The binder covered a largely helical surface of a bacterial SRPBCC family protein, where leucine, methionine, valine and phenylalanine side chains formed a hydrophobic patch bordered by glutamines, lysines and an arginine.

Target sequence: MKYSCNVEIEAPLKQVVALWKNEKHFAQWQDGFKSMEHLQGIPNTVGAKSRIKLNQGKREIVLIETILENNLPVEKSALYEHLHMSNTQTSRFEYIDDTHTRYISEVEYVKFNGFVPKLMSKLFPKLFKKQSQKWMNQFKVFAETSIK

Starting minibinder, 93 residues: SSAIMRLLKRLAKLIDNSKNLDEDVFFETFNRVFDKLFKFEEDVDKVLEEDANGDKDSEESEKLIRKLMKKLEKELEKELKEFESAVEAADRQ

Predicted complex (target, then binder):
Amino acid sequence: MKYSCNVEIEAPLKQVVALWKNEKHFAQWQDGFKSMEHLQGIPNTVGAKSRIKLNQGKREIVLIETILENNLPVEKSALYEHLHMSNTQTSRFEYIDDTHTRYISEVEYVKFNGFVPKLMSKLFPKLFKKQSQKWMNQFKVFAETSIK
Amino acid sequence: SSAIMRLLKRLAKLIDNSKNLDEDVFFETFNRVFDKLFKFEEDVDKVLEEDANGDKDSEESEKLIRKLMKKLEKELEKELKEFESAVEAADRQ
């Protein structure tokens, strides 16, 4: 399963990326964000691992993030591993003009651990895209409010 | 089962088409459906293991699996009705 989301942000690229990469802001635009704990490697370098905890409804979700590539301000890629499934995500930032930036997310689910996760991903593919787009829309609001 | 798959597909279509509903309601419904499917898989695996070990005959195992399928169908019907009600309430707002 593979999808792409995007949003146009009315703010300069360098400032958008600075807000996006700052983990102190994650709780302000990522609904349910609880914590990020560095586990291994130099943070945000290739191979670095972090534990992320999120709430999804009443359920806590634990992800292990592994950095695959960091070429910010252009793009950053990571692998996210969960008990039931794993995905890659590439976040890309494109210059539109001095006051507008395009934020793009490309997501690919690469592993399903069992029949039920695989069935659920086939039945509810748009739900995953909706969640990704929602977080991106929330970041747009956060960035445009913060950068004024 | 055809009935179980129809219920899951109806639920998925409602989730895909809903625009006014709080996203947490989507994920809570998704997670409950996931748990029910996972529980069903565990229960069926246990019945099949007992059959393979000779603890049950095949006719008894089939009867138990039909009971488990019927239970799952009822549980999914409840989830569908509750989600339909939540969508209708959100659309009235």
């Amino acid at each position: 399963m593979k999808y792409s989301c995007n949003v146009e942000i009315e703010a300069p690229l360098k400032q958008v990326v600075a807000l996006w990469k700052n983990e102190k802001h994650f709780a302000q635009w990522q609904d349910g964000f609880k914590s990020m704990e560095h586990l291994q490697g130099i943070p945000n370098t290739v191979g670095a691992k972090s534990r992320i905890k999120l709430n999804q409804g009443k359920r806590e979700i634990v992800l292990i993030e592994t950095i695959l590539e960091n070429n910010l301000p252009v793009e950053k890629s990571a692998l996210y591993e969960h008990l039931h499934m794993s995905n890659t995500q590439t976040s890309r930032f494109e210059y539109i003009d001095d006051t507008h930036t395009r934020y793009i997310s490309e997501v690919e689910y690469v592993k399903f651990n069992g029949f039920v996760p695989k069935l659920m991903s086939k039945l509810f593919p748009k739900l995953f895209k909706k969640q990704s787009q929602k977080w991106m829309n929330q970041f747009k609001v956060f960035a445009e409010t913060s950068i004024k | 089962s055809s009935a179980i798959m129809r219920l899951l597909k109806r639920l998925a279509k409602l989730i895909d088409n809903s625009k006014n509903l709080d996203e947490d309601v989507f994920f809570e419904t998704f997670n409950r459906v996931f748990d029910k499917l996972f529980k069903f898989e565990e229960d069926v695996d246990k019945v099949l293991e007992e059959d393979a070990n000779g603890d049950k005959d095949s006719e008894e195992s089939e009867k138990l699996i039909r009971k488990l399928m019927k239970k799952l169908e009822k549980e999914l019907e409840k989830e569908l009705k509750e989600f339909e009600s939540a969508v209708e309430a959100a659309d009235r707002q």

All structures and binding outcomes described here were predicted by computation, not measured. The binder met the target with its first two helices. Each mutant was made from the best design up to that point, called the template, and compared with it.

## Mutant 1: F27I, F30L, N31D

Together, F27I, F30L and N31D were a predicted loss for binding. On binder helix 2, Phe27 had rested against the target's Gln56, Leu127 and Gln131, whereas isoleucine only grazed Gln56 and Gly57. Leucine at 30 kept target Phe124 and Leu127 but lost Met120 and Phe128, and aspartate at 31 gave up a hydrogen bond to target Gln56 while making a backbone one to Arg59. The smaller hydrophobic side chains probably covered the patch less well, though the effects were not separated.

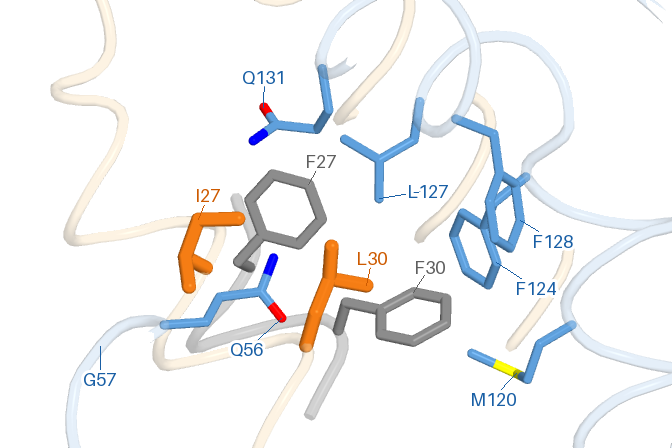
F30L and F27I, with old side chains in gray, new ones in orange and target residues, including Gln56, Met120, Phe124 and Leu127, in blue. Dashes in these pictures mark polar contacts in a single prediction; the discussion ignores those that don't recur across predictions.

## Mutant 2: N31I

N31I seemed to diminish modelled affinity. The binder's Asn31 had hydrogen-bonded to target Gln56 and leaned on target Arg59. Isoleucine, whose side chain cannot form hydrogen bonds, merely brushed Gln56, suggesting that this polar edge needed a polar partner.

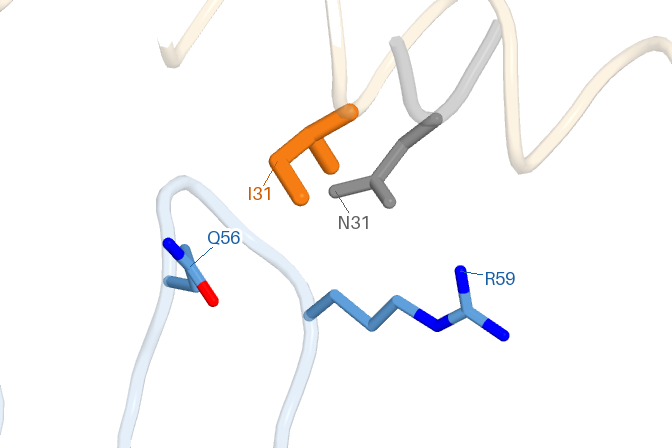
N31I beside target Gln56 and Arg59.

## Mutant 3: S18Y

The S18Y mutant was expected to bind about as tightly as the template. Ser18, in the loop after binder helix 1, had only skimmed target Lys130, and tyrosine found no lasting partner. A few contacts shifted elsewhere without evident benefit, and the swap was not kept.

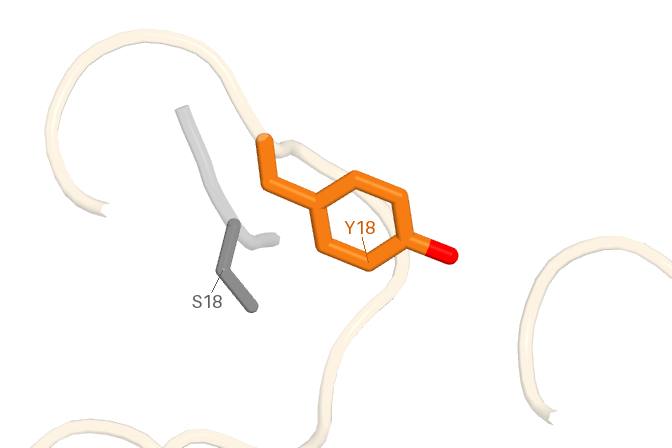
S18Y, with no target residue near enough to draw.

## Mutant 4: L11A, D35L

Taken as a pair, L11A and D35L appeared to strongly disfavor predicted binding. Binder Leu11, on helix 1, had lain against target Phe124, and binder Asp35, on helix 2, had formed a salt bridge with target Arg59. The mutant could not be placed reliably on the target. Trimming a hydrophobic contact, removing a charge pair or both may have been responsible.

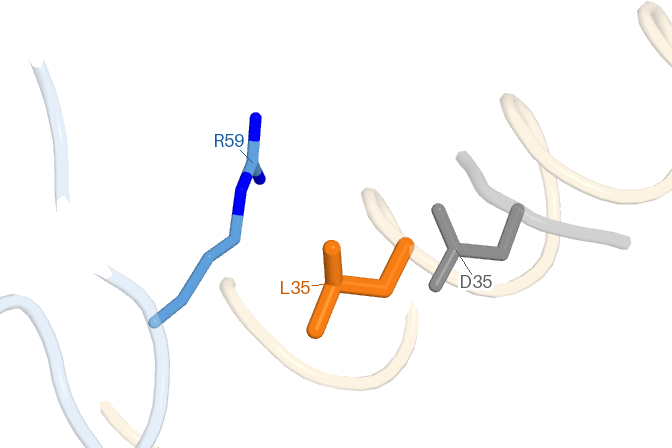
D35L beside target Arg59.

## Mutant 5: E23G, D35E, L37G

Predicted affinity with E23G, D35E and L37G showed a steep decline from the template. These helix 2 positions had supplied, respectively, a salt bridge to target Lys134, another to Arg59, and hydrophobic contact with Val116 and Met120. No dependable bound structure emerged. Glycine removes side-chain contacts and tends to loosen helices, making those two swaps plausible causes, although the longer acid at 35 could also have mattered.

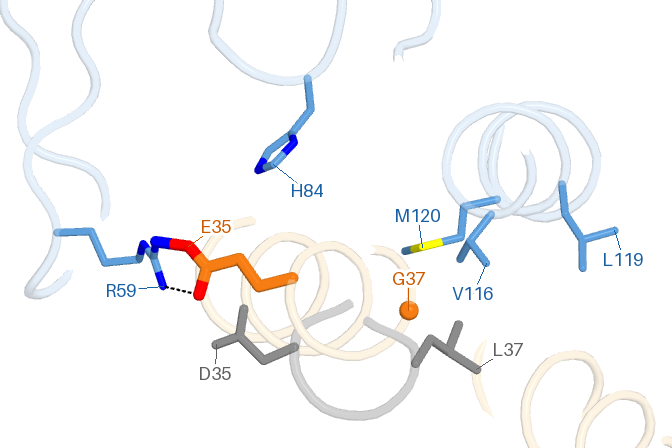
L37G and D35E with target Arg59, Val116 and Met120 among their neighbors.

## Mutant 6: F30Y

F30Y was a computed gain for binding, and this mutant replaced the starting design as the template. Both rings sat in the middle of the interface against target Met120, Phe124, Leu127 and Phe128. Tyrosine preserved that aromatic packing and added a hydroxyl, but the unchanged contacts did not explain the gain.

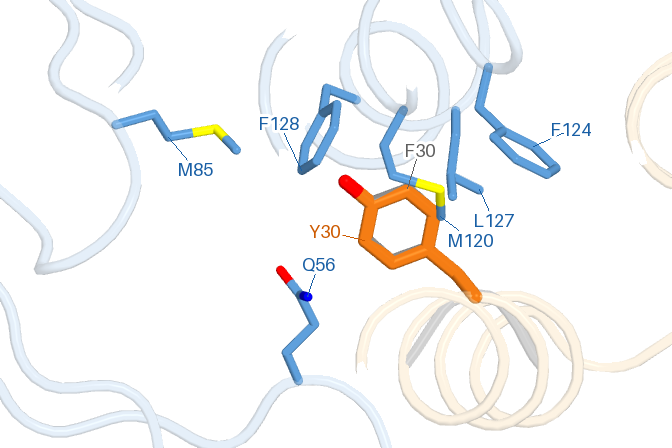
F30Y among target Met120, Phe124, Leu127 and Phe128.

## Mutant 7: L8E, Y30W

L8E with Y30W seemed to diminish modelled affinity sharply, leaving no trustworthy arrangement of the complex. Binder Leu8, on helix 1, had touched target Leu123, so glutamate put a charge at a hydrophobic contact. Tryptophan may also have been too bulky for the site that binder Tyr30 occupied. Neither swap was tested alone.

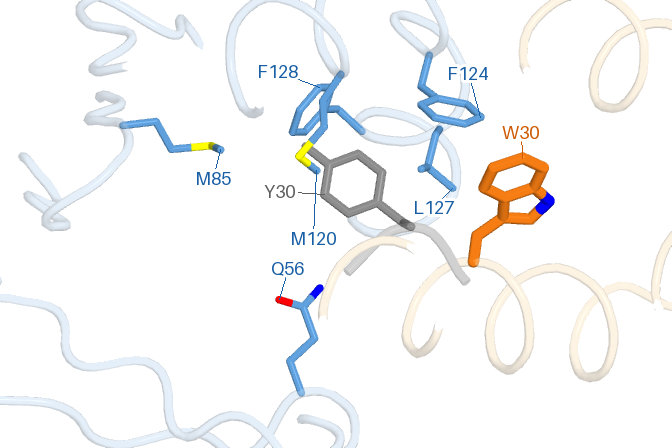
Y30W among target Met120, Phe124, Leu127 and Phe128.

## Mutant 8: E28Q, N31D

The mutant carrying E28Q and N31D was expected to bind more weakly than the template. On binder helix 2, Glu28 had lain alongside target Lys58, while the uncharged glutamine held no stable contact. Aspartate at 31 lost the hydrogen bond to the backbone of target Gln56 and scarcely reached it or Arg59. Either change could have loosened this polar edge.

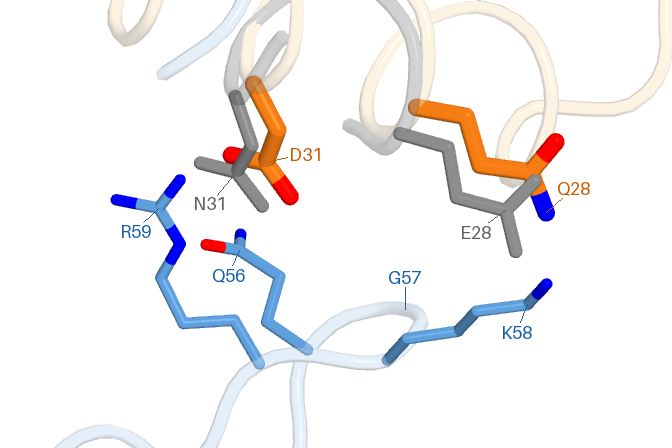
N31D and E28Q beside target Gln56, Gly57, Lys58 and Arg59.

## Mutant 9: I15K, Y30F, L37Y

Taken together, I15K, Y30F and L37Y appeared to disfavor computed binding heavily, and the binder's placement became uncertain. Lysine brought a charge where binder Ile15 had met target Phe124, and tyrosine added bulk where binder Leu37 had met target Val116 and Met120. Y30F undid the earlier gain, but the starting design had formed an interface with phenylalanine there, so the other swaps probably contributed.

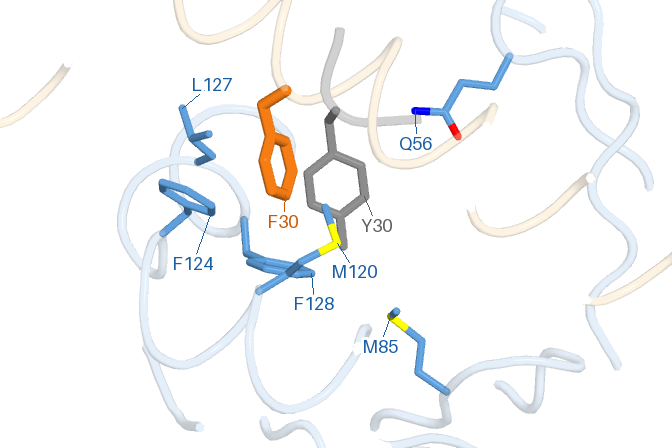
Y30F with target Met120, Phe124, Leu127 and Phe128 around it.

## Mutant 10: L11I, F38L, E41G

Predicted affinity with L11I, F38L and E41G improved on the template, and all three swaps were carried forward. Binder Ile11 settled against target Phe124, which leucine had only brushed in the template. On helix 2, binder Leu38 made firm contact with target Val116, where phenylalanine had grazed it and His84, while glycine at 41 gave up a contact with Val116. A better fit of the aliphatic side chains may have outweighed that loss, though no one swap could be credited.

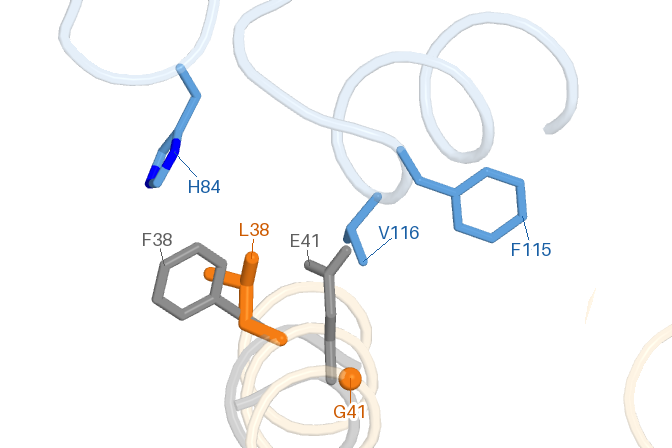
F38L and E41G near target His84, Phe115 and Val116.

## Mutant 11: N31H

N31H was a non-event for predicted binding and was not adopted. Histidine lost asparagine's bond to the backbone of target Gln56, but still hydrogen-bonded to that residue and rested against both it and Arg59. Keeping a hydrogen bond there was apparently enough.

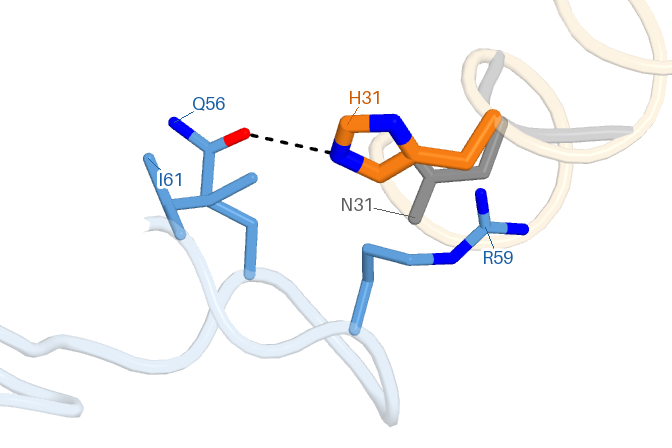
N31H beside target Gln56, Arg59 and Ile61.

## Mutant 12: A12V, D24L, F27M

A12V, D24L and F27M seemed to leave modelled affinity intact. Binder Val12 reached target Leu123 as well as Phe124, and leucine at 24 sat on target Gly57 as aspartate had. Methionine at 27 kept target Gln56 and Leu127 but lost Phe128 and Gln131. Gains and losses may have cancelled, and the template stood.

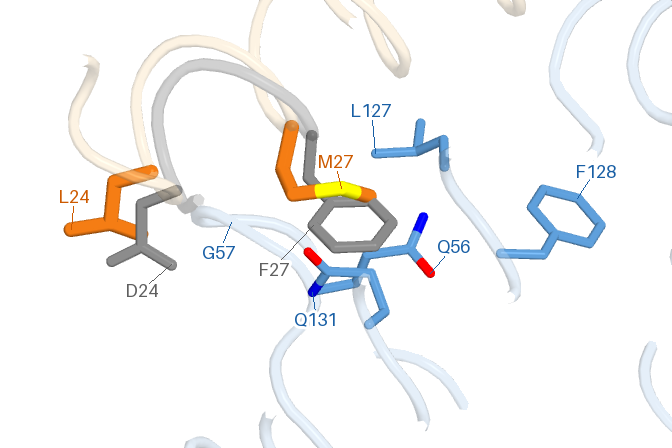
F27M and D24L near target Gln56, Gly57, Leu127, Phe128 and Gln131.

## Mutant 13: R10K, E60Q

With R10K and E60Q, the binder was expected to hold the target about as tightly as before. Neither position, on binder helices 1 and 3 respectively, had a persistent target contact before or after, which probably explained the indifference. Both swaps were dropped.

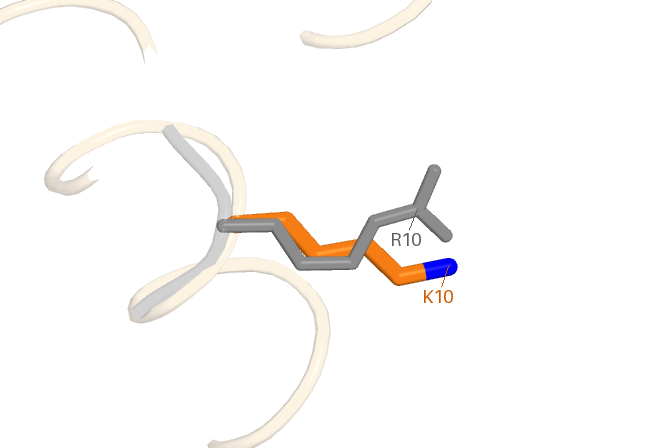
R10K, with no target residue close enough to show.

## Mutant 14: N31D

Taken on its own, N31D appeared to disfavor predicted binding. The binder's aspartate stayed against target Arg59 but lost the hydrogen bonding to Gln56. Asparagine and histidine can donate a side-chain hydrogen bond, whereas charged aspartate and isoleucine cannot, so a need for a donor would fit every residue tried here.

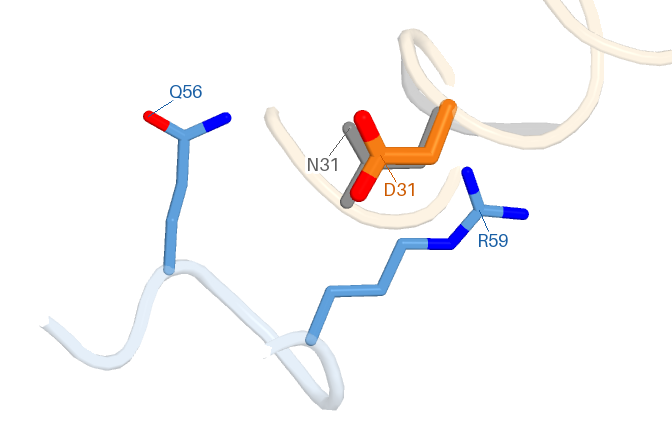
N31D beside target Gln56 and Arg59.

## Mutant 15: D24N, F26L

Computed affinity with D24N and F26L rose above that of the template, and both helix 2 swaps were kept. Their own partners did not change: target Gly57 for position 24 and Leu127 for position 26. Elsewhere, binder Ile15 reached target Leu127, binder Ser18 gained a backbone hydrogen bond with target Lys130, and binder Asp22 formed a salt bridge with target Lys134. The pair may have helped indirectly by letting the neighboring loop settle closer.

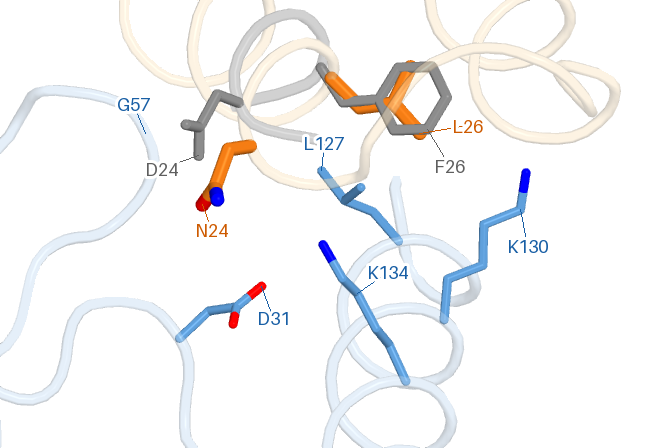
D24N and F26L with target Gly57, Leu127, Lys130 and Lys134 nearby.

## Mutant 16: N24G, N53A, S85K

N24G, N53A and S85K made little difference to predicted binding and were not retained. Glycine at 24 kept only a glancing contact with target Gly57, and binder Glu28 lost its own, suggesting that these contacts mattered little. Binder positions 53 and 85, on helices 2 and 3, had no regular target partner in either form.

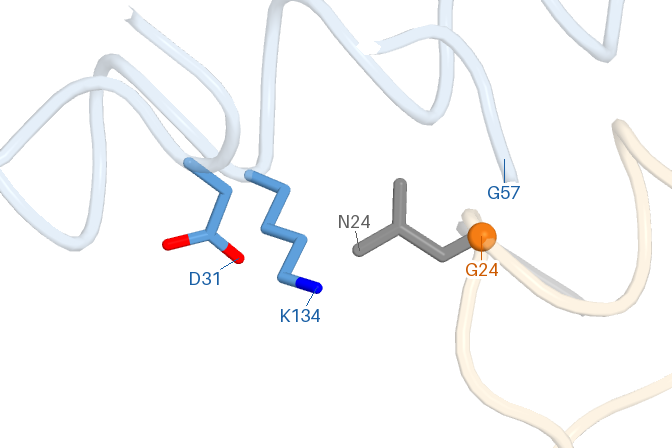
N24G near target Asp31, Gly57 and Lys134.

## The final design

The best design was mutant 15, which carried L11I, D24N, F26L, Y30 from the F30Y swap, F38L and E41G. It was predicted to bind far better than the starting design, with a confidently modelled interface.

Final sequence: SSAIMRLLKRIAKLIDNSKNLDENVLFETYNRVFDKLLKFGEDVDKVLEEDANGDKDSEESEKLIRKLMKKLEKELEKELKEFESAVEAADRQ

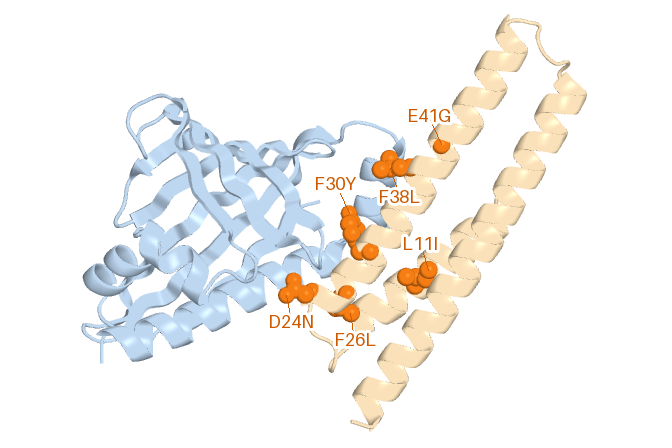
The whole final complex, with the target in pale blue, the binder in pale orange and side chains that differ from the start as orange spheres.

## What the target wanted

The predictions favored an aromatic center on binder helix 2: tyrosine at 30 against target Met120, Phe124, Leu127 and Phe128, flanked by binder Phe27 and the untested Phe34. Around it, aliphatic side chains at binder positions 8, 11, 15, 26, 37 and 38 covered the hydrophobic patch from target Val116 to Leu127. At the rim, the favored designs had a hydrogen-bond donor at binder position 31, asparagine or histidine, facing target Gln56, along with acids at binder position 35 for target Arg59 and at 22 and 23 for target Lys134.

The predictions disfavored aspartate or isoleucine at binder position 31. They also went against combinations that put charges on the hydrophobic face, shrank the central aromatics together, or removed a salt bridge along with a leucine contact, although the individual swaps in those combinations could not be blamed separately.